Scientist: How does a binder hold a site where small, nonpolar helix side chains sit among prolines and charged groups? That is the problem on this type-4 uracil-DNA glycosylase from Actinomycetes.

The target sequence: MVAAPRPPRFDAMTDDAALEVARVAAAAPDWPMLAAVNRPCVACPELAATRQHVVVGDVPAGGRPRFALVGEAPGATEDDTGRPFVGRSGALLDQLLGEAGLSRAEAAVLNIVKCRPPGNRTPRTPEVARCSGWLRRQLELLDPPVVVALGLSSAKWFLGPRTVLAQVRARPHAVGGRAVWATYHPSAAIRFGPNGAPRAGLLADLRAVAGTLA

The starting nanobody: QVQLQESGGGLVQAGGSLRLSCTASGRTISDFVVGWFRQAPGKDREFVAAISESGDWTDNAGSVKGRFTISRDNAKNTVYLQMNSLKPEDTAVYYCAALGVSLRGGLVGLLYWGQGTQVTVSS

Folding the sequences together gives this model.
Amino acid sequence: MVAAPRPPRFDAMTDDAALEVARVAAAAPDWPMLAAVNRPCVACPELAATRQHVVVGDVPAGGRPRFALVGEAPGATEDDTGRPFVGRSGALLDQLLGEAGLSRAEAAVLNIVKCRPPGNRTPRTPEVARCSGWLRRQLELLDPPVVVALGLSSAKWFLGPRTVLAQVRARPHAVGGRAVWATYHPSAAIRFGPNGAPRAGLLADLRAVAGTLA
Amino acid sequence: QVQLQESGGGLVQAGGSLRLSCTASGRTISDFVVGWFRQAPGKDREFVAAISESGDWTDNAGSVKGRFTISRDNAKNTVYLQMNSLKPEDTAVYYCAALGVSLRGGLVGLLYWGQGTQVTVSS
């Protein structure tokens, strides 16, 4: 069994809410029960007060995913629907997956934070820490052989707080016996336009991932 | 300490219906997310259906979607699985499981299983 990445050992990990999430998540025997106990989560009071849904993630029908796509947090469309990566960023991600010979249908689609931050702000360190128990258990249960961390926040979750995306992308990293690739978030690809480095880099990294799955 | 007791299993012909009950004692079932699972001989246990502590959210395995309905009656401390249009492949021992989501009584993260009830569907 390949173990999930371990969180950093800092004072921030003494938060009672983070410990409660970890206990509930660890006890869930499968994905459906994990999703059921994740949905009423109120570990982050500001996020719970402003979100419409806890966006737990999507898994492929009937099996172990070939890979996992792990983003940062839900945006407005994701919050409205309860589904991950269904807005403009999600549409671009689907397009680029297709260009790389991959499909969302093969993947678990997840975020490091399951609740939309107000104004789509970056999740704060305590929010990431509190939510981490959900992702760790998701990865244990789904056991994807490959993870694609989309964007810097996700990359730091897997590879550590000093991660520099330009230094870690374009190659796999062994984390807990699992291959982790880090790349640009699709929102960066939108923001910098079709001729920008983030879009070209994201496509190139997805093609490299596809080459290892073939 | 929480004890779960399943009931309502038995022998039924294909196309028939059964309703399983999972009754909790020791604690109120309203503190738990509850799932139904099943295990046929020689196979791994598989998920069937789950319901949130308030009943406002449910989920079903794809193989039983449209045929099985999970529900709860917290006043009776019971969770139900209504099984319609039963097929021989539904034959299994059915278990309920309760996962604590309430801080009351220290239940957060505790998982309890019932003893199981046999369902046999003849062709």

Colleague: All structures and binding effects here are computed, not measured. Numbering runs sequentially along each chain, without an antibody scheme, and residues are the binder's unless marked as target.

Initially, V33 in CDR1 covers target M33, A36 and V37, while W57 in CDR2 meets target A36 and R39. In CDR3, L99 rests on target A27, A28 and V37, V101 on target V37, L103 on target E20, and V108 on target E20 and V24. Framework residues F37, F47 and W113 lie along target P29 to M33.

Scientist: What does D59E/L99K do?

Colleague: Computed binding goes down sharply, and no reliable complex emerges. D59 only grazes target P32, so the likelier cost is a charged lysine in L99's nonpolar spot, though neither swap is isolated.

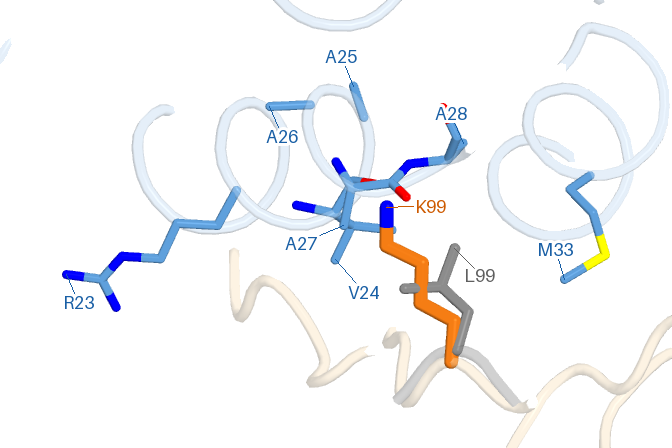
L99K overlaid on the earlier pose near target A27, A28 and M33, with the old side chain gray, the new orange and the target blue. In every panel, a dashed line is a polar contact in that particular model; only those that persist from model to model count as bonds in the text.

Scientist: And V34N/G35L/G100H?

Colleague: This is expected to reduce affinity greatly. V34 and G35 skim target M33, and G100 skims target V24; afterward, the binder's placement is uncertain. The glycine positions may lack room for side chains.

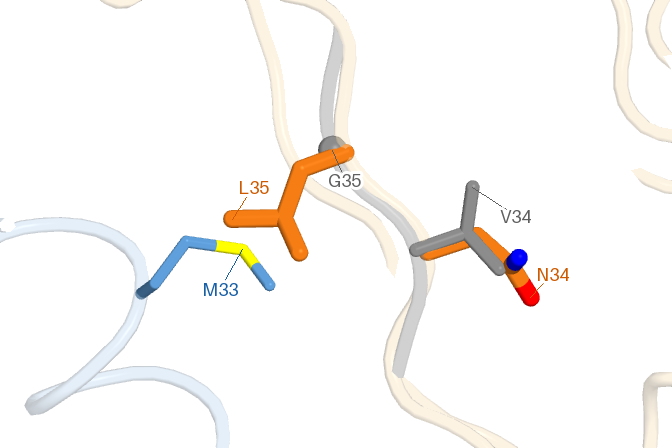
V34N/G35L overlaid on the earlier pose beside target M33.

Scientist: What about V33I/E53R/V101L?

Colleague: Predicted binding drops steeply, with no dependable pose. Both valines touch target V37, so longer replacements may crowd it. E53, which brushes target P40, also reverses charge.

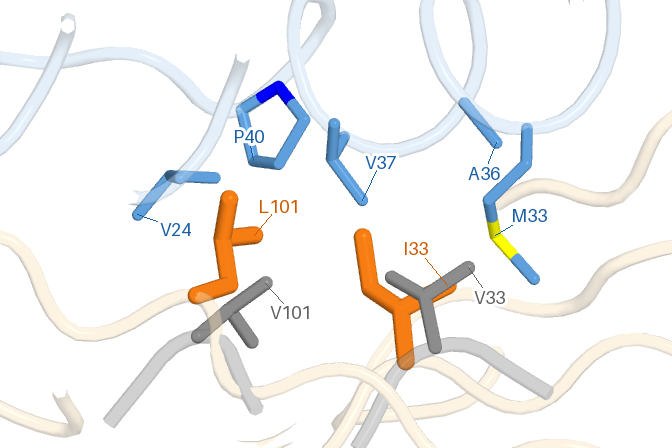
V33I/V101L with target M33, A36 and V37.

Scientist: How does V33T/E53R/W57Y fare?

Colleague: Computed binding again falls far. Hydroxyls enter two positions that cover target A36, and the charge reversal recurs, but without a trustworthy structure the contacts cannot assign blame.

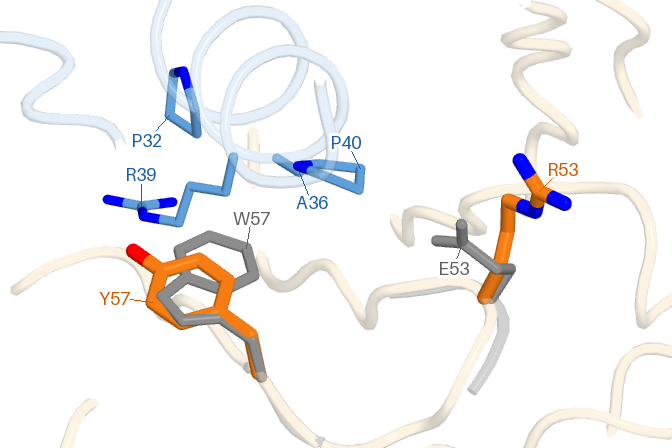
E53R/W57Y overlaid on the earlier pose near target A36, R39 and P40.

Scientist: Take E53Y/D59Y/V108T.

Colleague: A large loss of affinity is expected, and the geometry is unresolved. Rings replace two acids near target P40 and P32, while the contact with target V24 turns more polar. Either could hurt.

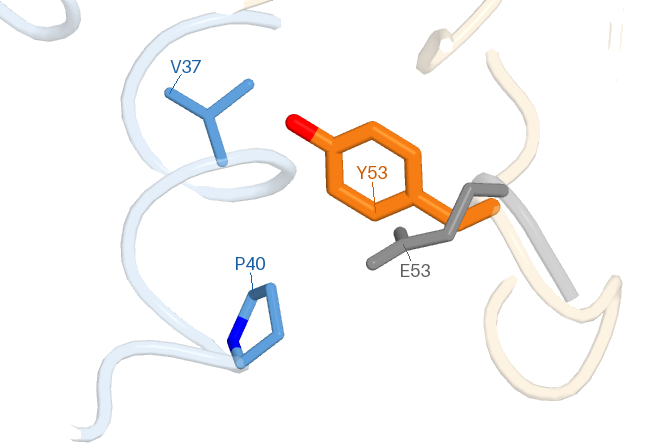
E53Y overlaid on the earlier pose by target V37 and P40.

Scientist: What comes of V34M/W57Y/L103H?

Colleague: Modelled binding goes down heavily. The side chains against target R39 and E20 change, and V34 lengthens near target M33. No credible pose shows which matters.

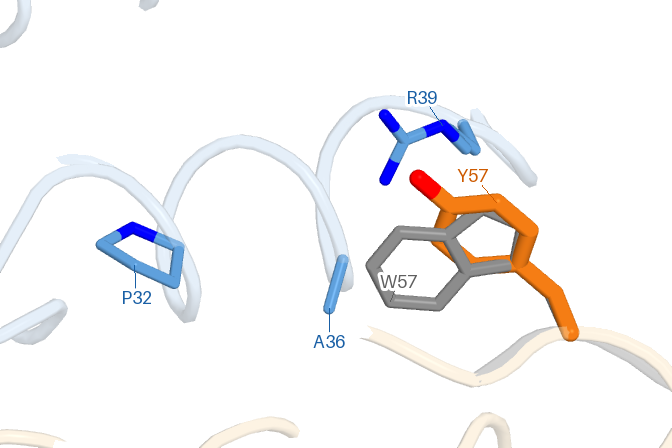
W57Y overlaid on the earlier pose near target P32, A36 and R39.

Scientist: And G35F/L99I/L103I?

Colleague: This step is expected to cut affinity severely, leaving the interface undefined. The isoleucines stay nonpolar but branch closer to the backbone. Enlarging G35 again accompanies a loss, suggesting little space beside target M33.

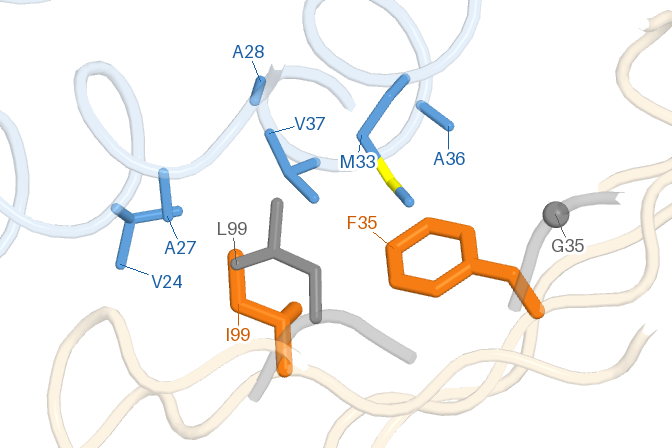
G35F/L99I with target A27, A28, M33 and V37.

Scientist: What happens with S54F/L103N?

Colleague: Computed binding goes up, and this replaces the start as the best design so far. S54 has no lasting contact, whereas F54 lies against target R6 and P7, side chains that suit an aromatic face. N103 trades leucine's packing against target E20 for light touches on target R9, D11 and E20. Target R9 also gains a salt bridge from E53 and packing from V101, although F47 leaves target D30. Engaging this arginine-rich loop plausibly explains the gain, and both swaps carry forward.

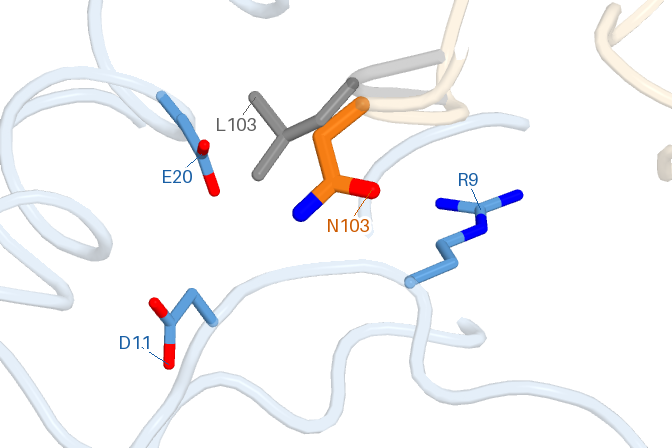
L103N near target R9, D11 and E20, with the old binder overlaid on the new pose.

Scientist: From there, what does G35T/A50G/S102D do?

Colleague: Predicted binding plunges, and no clear pose remains. S102 grazes target R9, so an acid looks attractive, but any benefit may be overwhelmed by reshaping G35 and A50 near target M33.

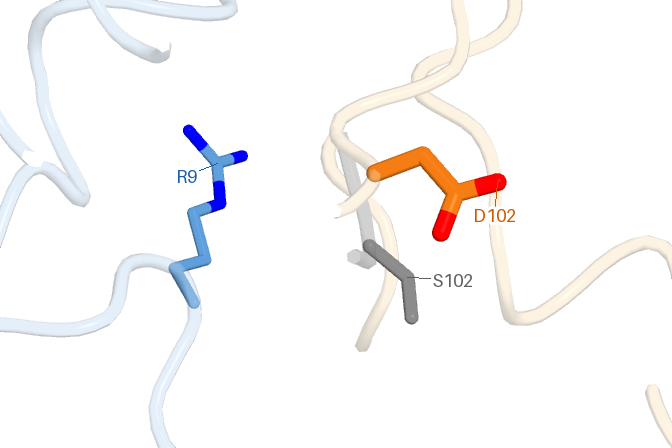
S102D overlaid on the earlier pose beside target R9.

Scientist: How about V33T/V108A?

Colleague: Computed binding is essentially unchanged, so the pair is not kept. Position 33 retains target V37 and exchanges target M33 for A36, perhaps tolerated because threonine is shaped like valine. A108 gives up packing against target E20, merely brushing it and target R23 and V24.

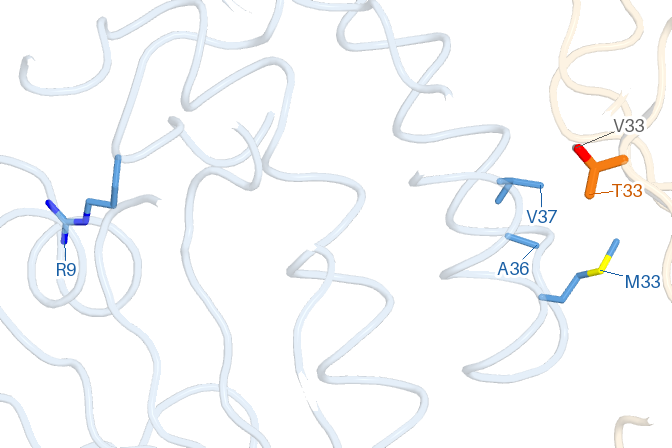
V33T with target M33, A36 and V37.

Scientist: And V34L/R104S/G109Y?

Colleague: Expected affinity is much lower, with no convincing complex. G109 lies close to target R23, V24 and A27, where tyrosine may not fit. The other swaps alter faint contacts with target M33 and P7 and could contribute.

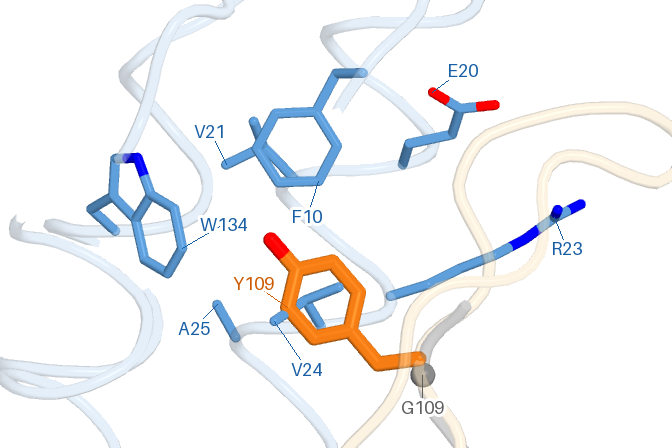
G109Y overlaid on the earlier pose near target E20, R23 and V24.

Scientist: What follows from L99I/N103P/V108R?

Colleague: Computed binding goes down. I99 keeps leucine's partners and R108 makes a backbone hydrogen bond to target R23, but P103 has no stable contact. E53 and V101 lose their hold on target R9, and F54 loses target R6. Proline may reshape CDR3 unfavorably, though its effect is not isolated.

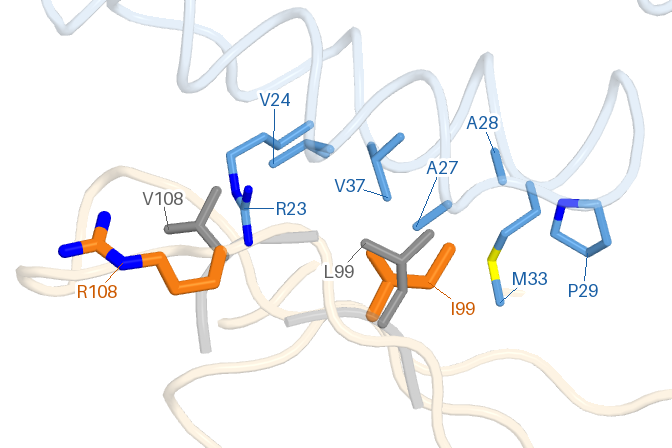
L99I/V108R with target R23, A27, A28 and V37.

Scientist: Consider V101D/N103D/R104W.

Colleague: These swaps are expected to reduce affinity drastically. V101 sits against target R9 and V37, and burying an acid there could be costly. The new pose is too uncertain to separate that from the other changes.

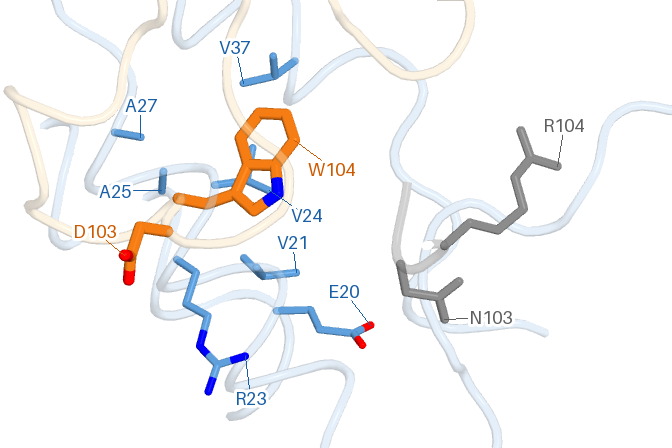
N103D/R104W overlaid on the earlier pose near target E20, R23 and V24.

Scientist: What does E53L/F54S give?

Colleague: Modelled binding goes down. Neither new side chain holds the target: the salt bridge to target R9 disappears, as does the ring's contact with target R6 and P7. V101 also leaves target R9. This supports the value of gripping that loop.

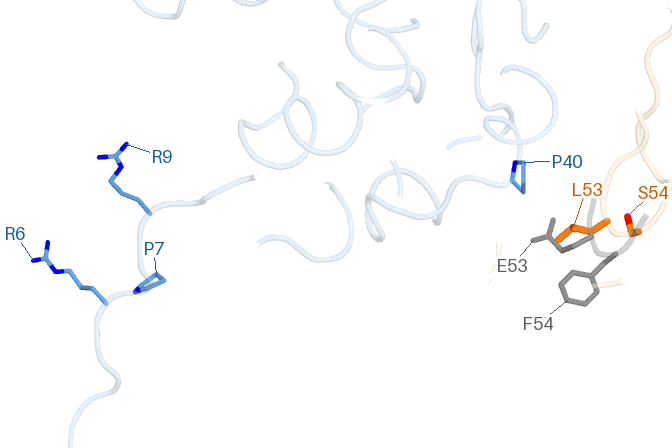
E53L/F54S with target R6, P7 and R9.

Scientist: And F54W/R104V/G109N?

Colleague: Computed binding falls sharply, with no assured placement. A larger ring may fit target R6 and P7 poorly, but swaps at R104 and G109 also accompany earlier losses, so the cause stays open.

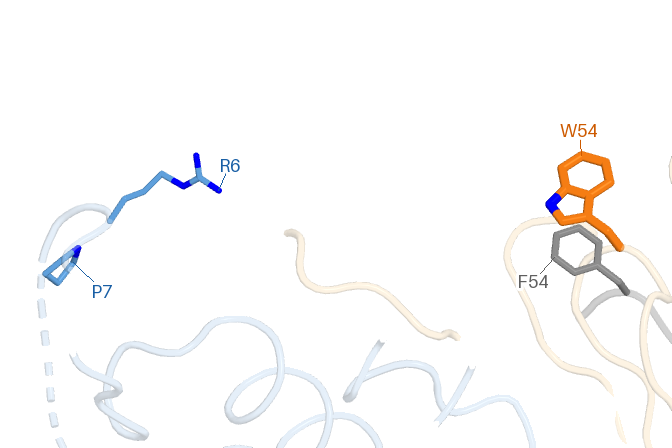
F54W beside target R6 and P7.

Scientist: What about W57Y/G105S/V108A?

Colleague: This is expected to enhance affinity greatly, and all three swaps are kept. Where W57 rests on target R39, Y57 also hydrogen-bonds to it and covers target A36. Position 105 still has no steady contact, and A108 loosens against target E20. N103 now packs against target E20 and forms a backbone-to-backbone hydrogen bond with target R9, while V33 leaves target M33 and W113 leaves target P29.

The new hydrogen bonds may explain the gain, but no swap earns sole credit: W57Y also appears in two heavy losses, and V108A in a neutral step.

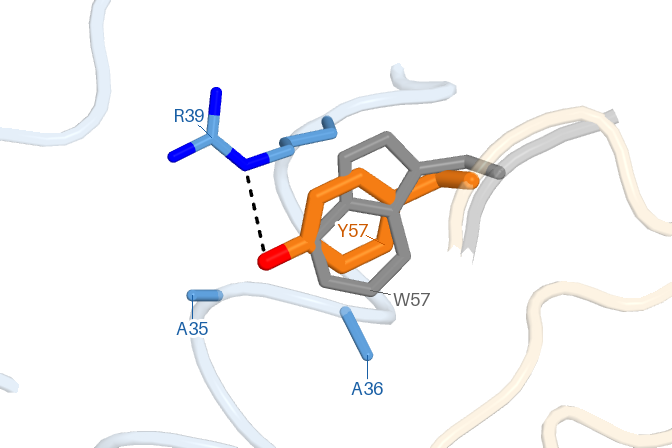
W57Y with target A35, A36 and R39.

Scientist: Which design is best overall?

Colleague: The one carrying S54F/W57Y/L103N/G105S/V108A, with a confidently modelled interface and computed binding far above the start.

Its sequence: QVQLQESGGGLVQAGGSLRLSCTASGRTISDFVVGWFRQAPGKDREFVAAISEFGDYTDNAGSVKGRFTISRDNAKNTVYLQMNSLKPEDTAVYYCAALGVSNRSGLAGLLYWGQGTQVTVSS

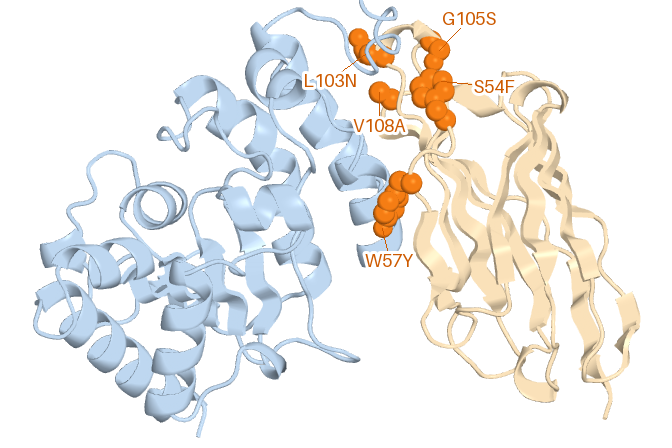
The final complex, with the target pale blue, the binder pale orange and side chains that differ from the start as orange spheres.

Scientist: So what does this target want?

Colleague: The predictions favor a nonpolar center: V33, L99 and V101 around target V37, with F37, F47 and L111 along target P29 to M33. At the edges, they favor acids and rings facing the arginines. E53 and D56 form salt bridges with target R9 and R6 respectively, F54 lies on target R6, and Y57 offers target R39 both packing and a hydrogen bond. N103 supplies a backbone link to target R9.

They disfavor designs that put charge at 99 or 101, remove the acid at 53, put proline at 103, replace V34 or R104, or enlarge G35, G100 or G109. Each caution is an inference from combined swaps, and as W57Y shows, a swap in a losing combination can still belong in the best design.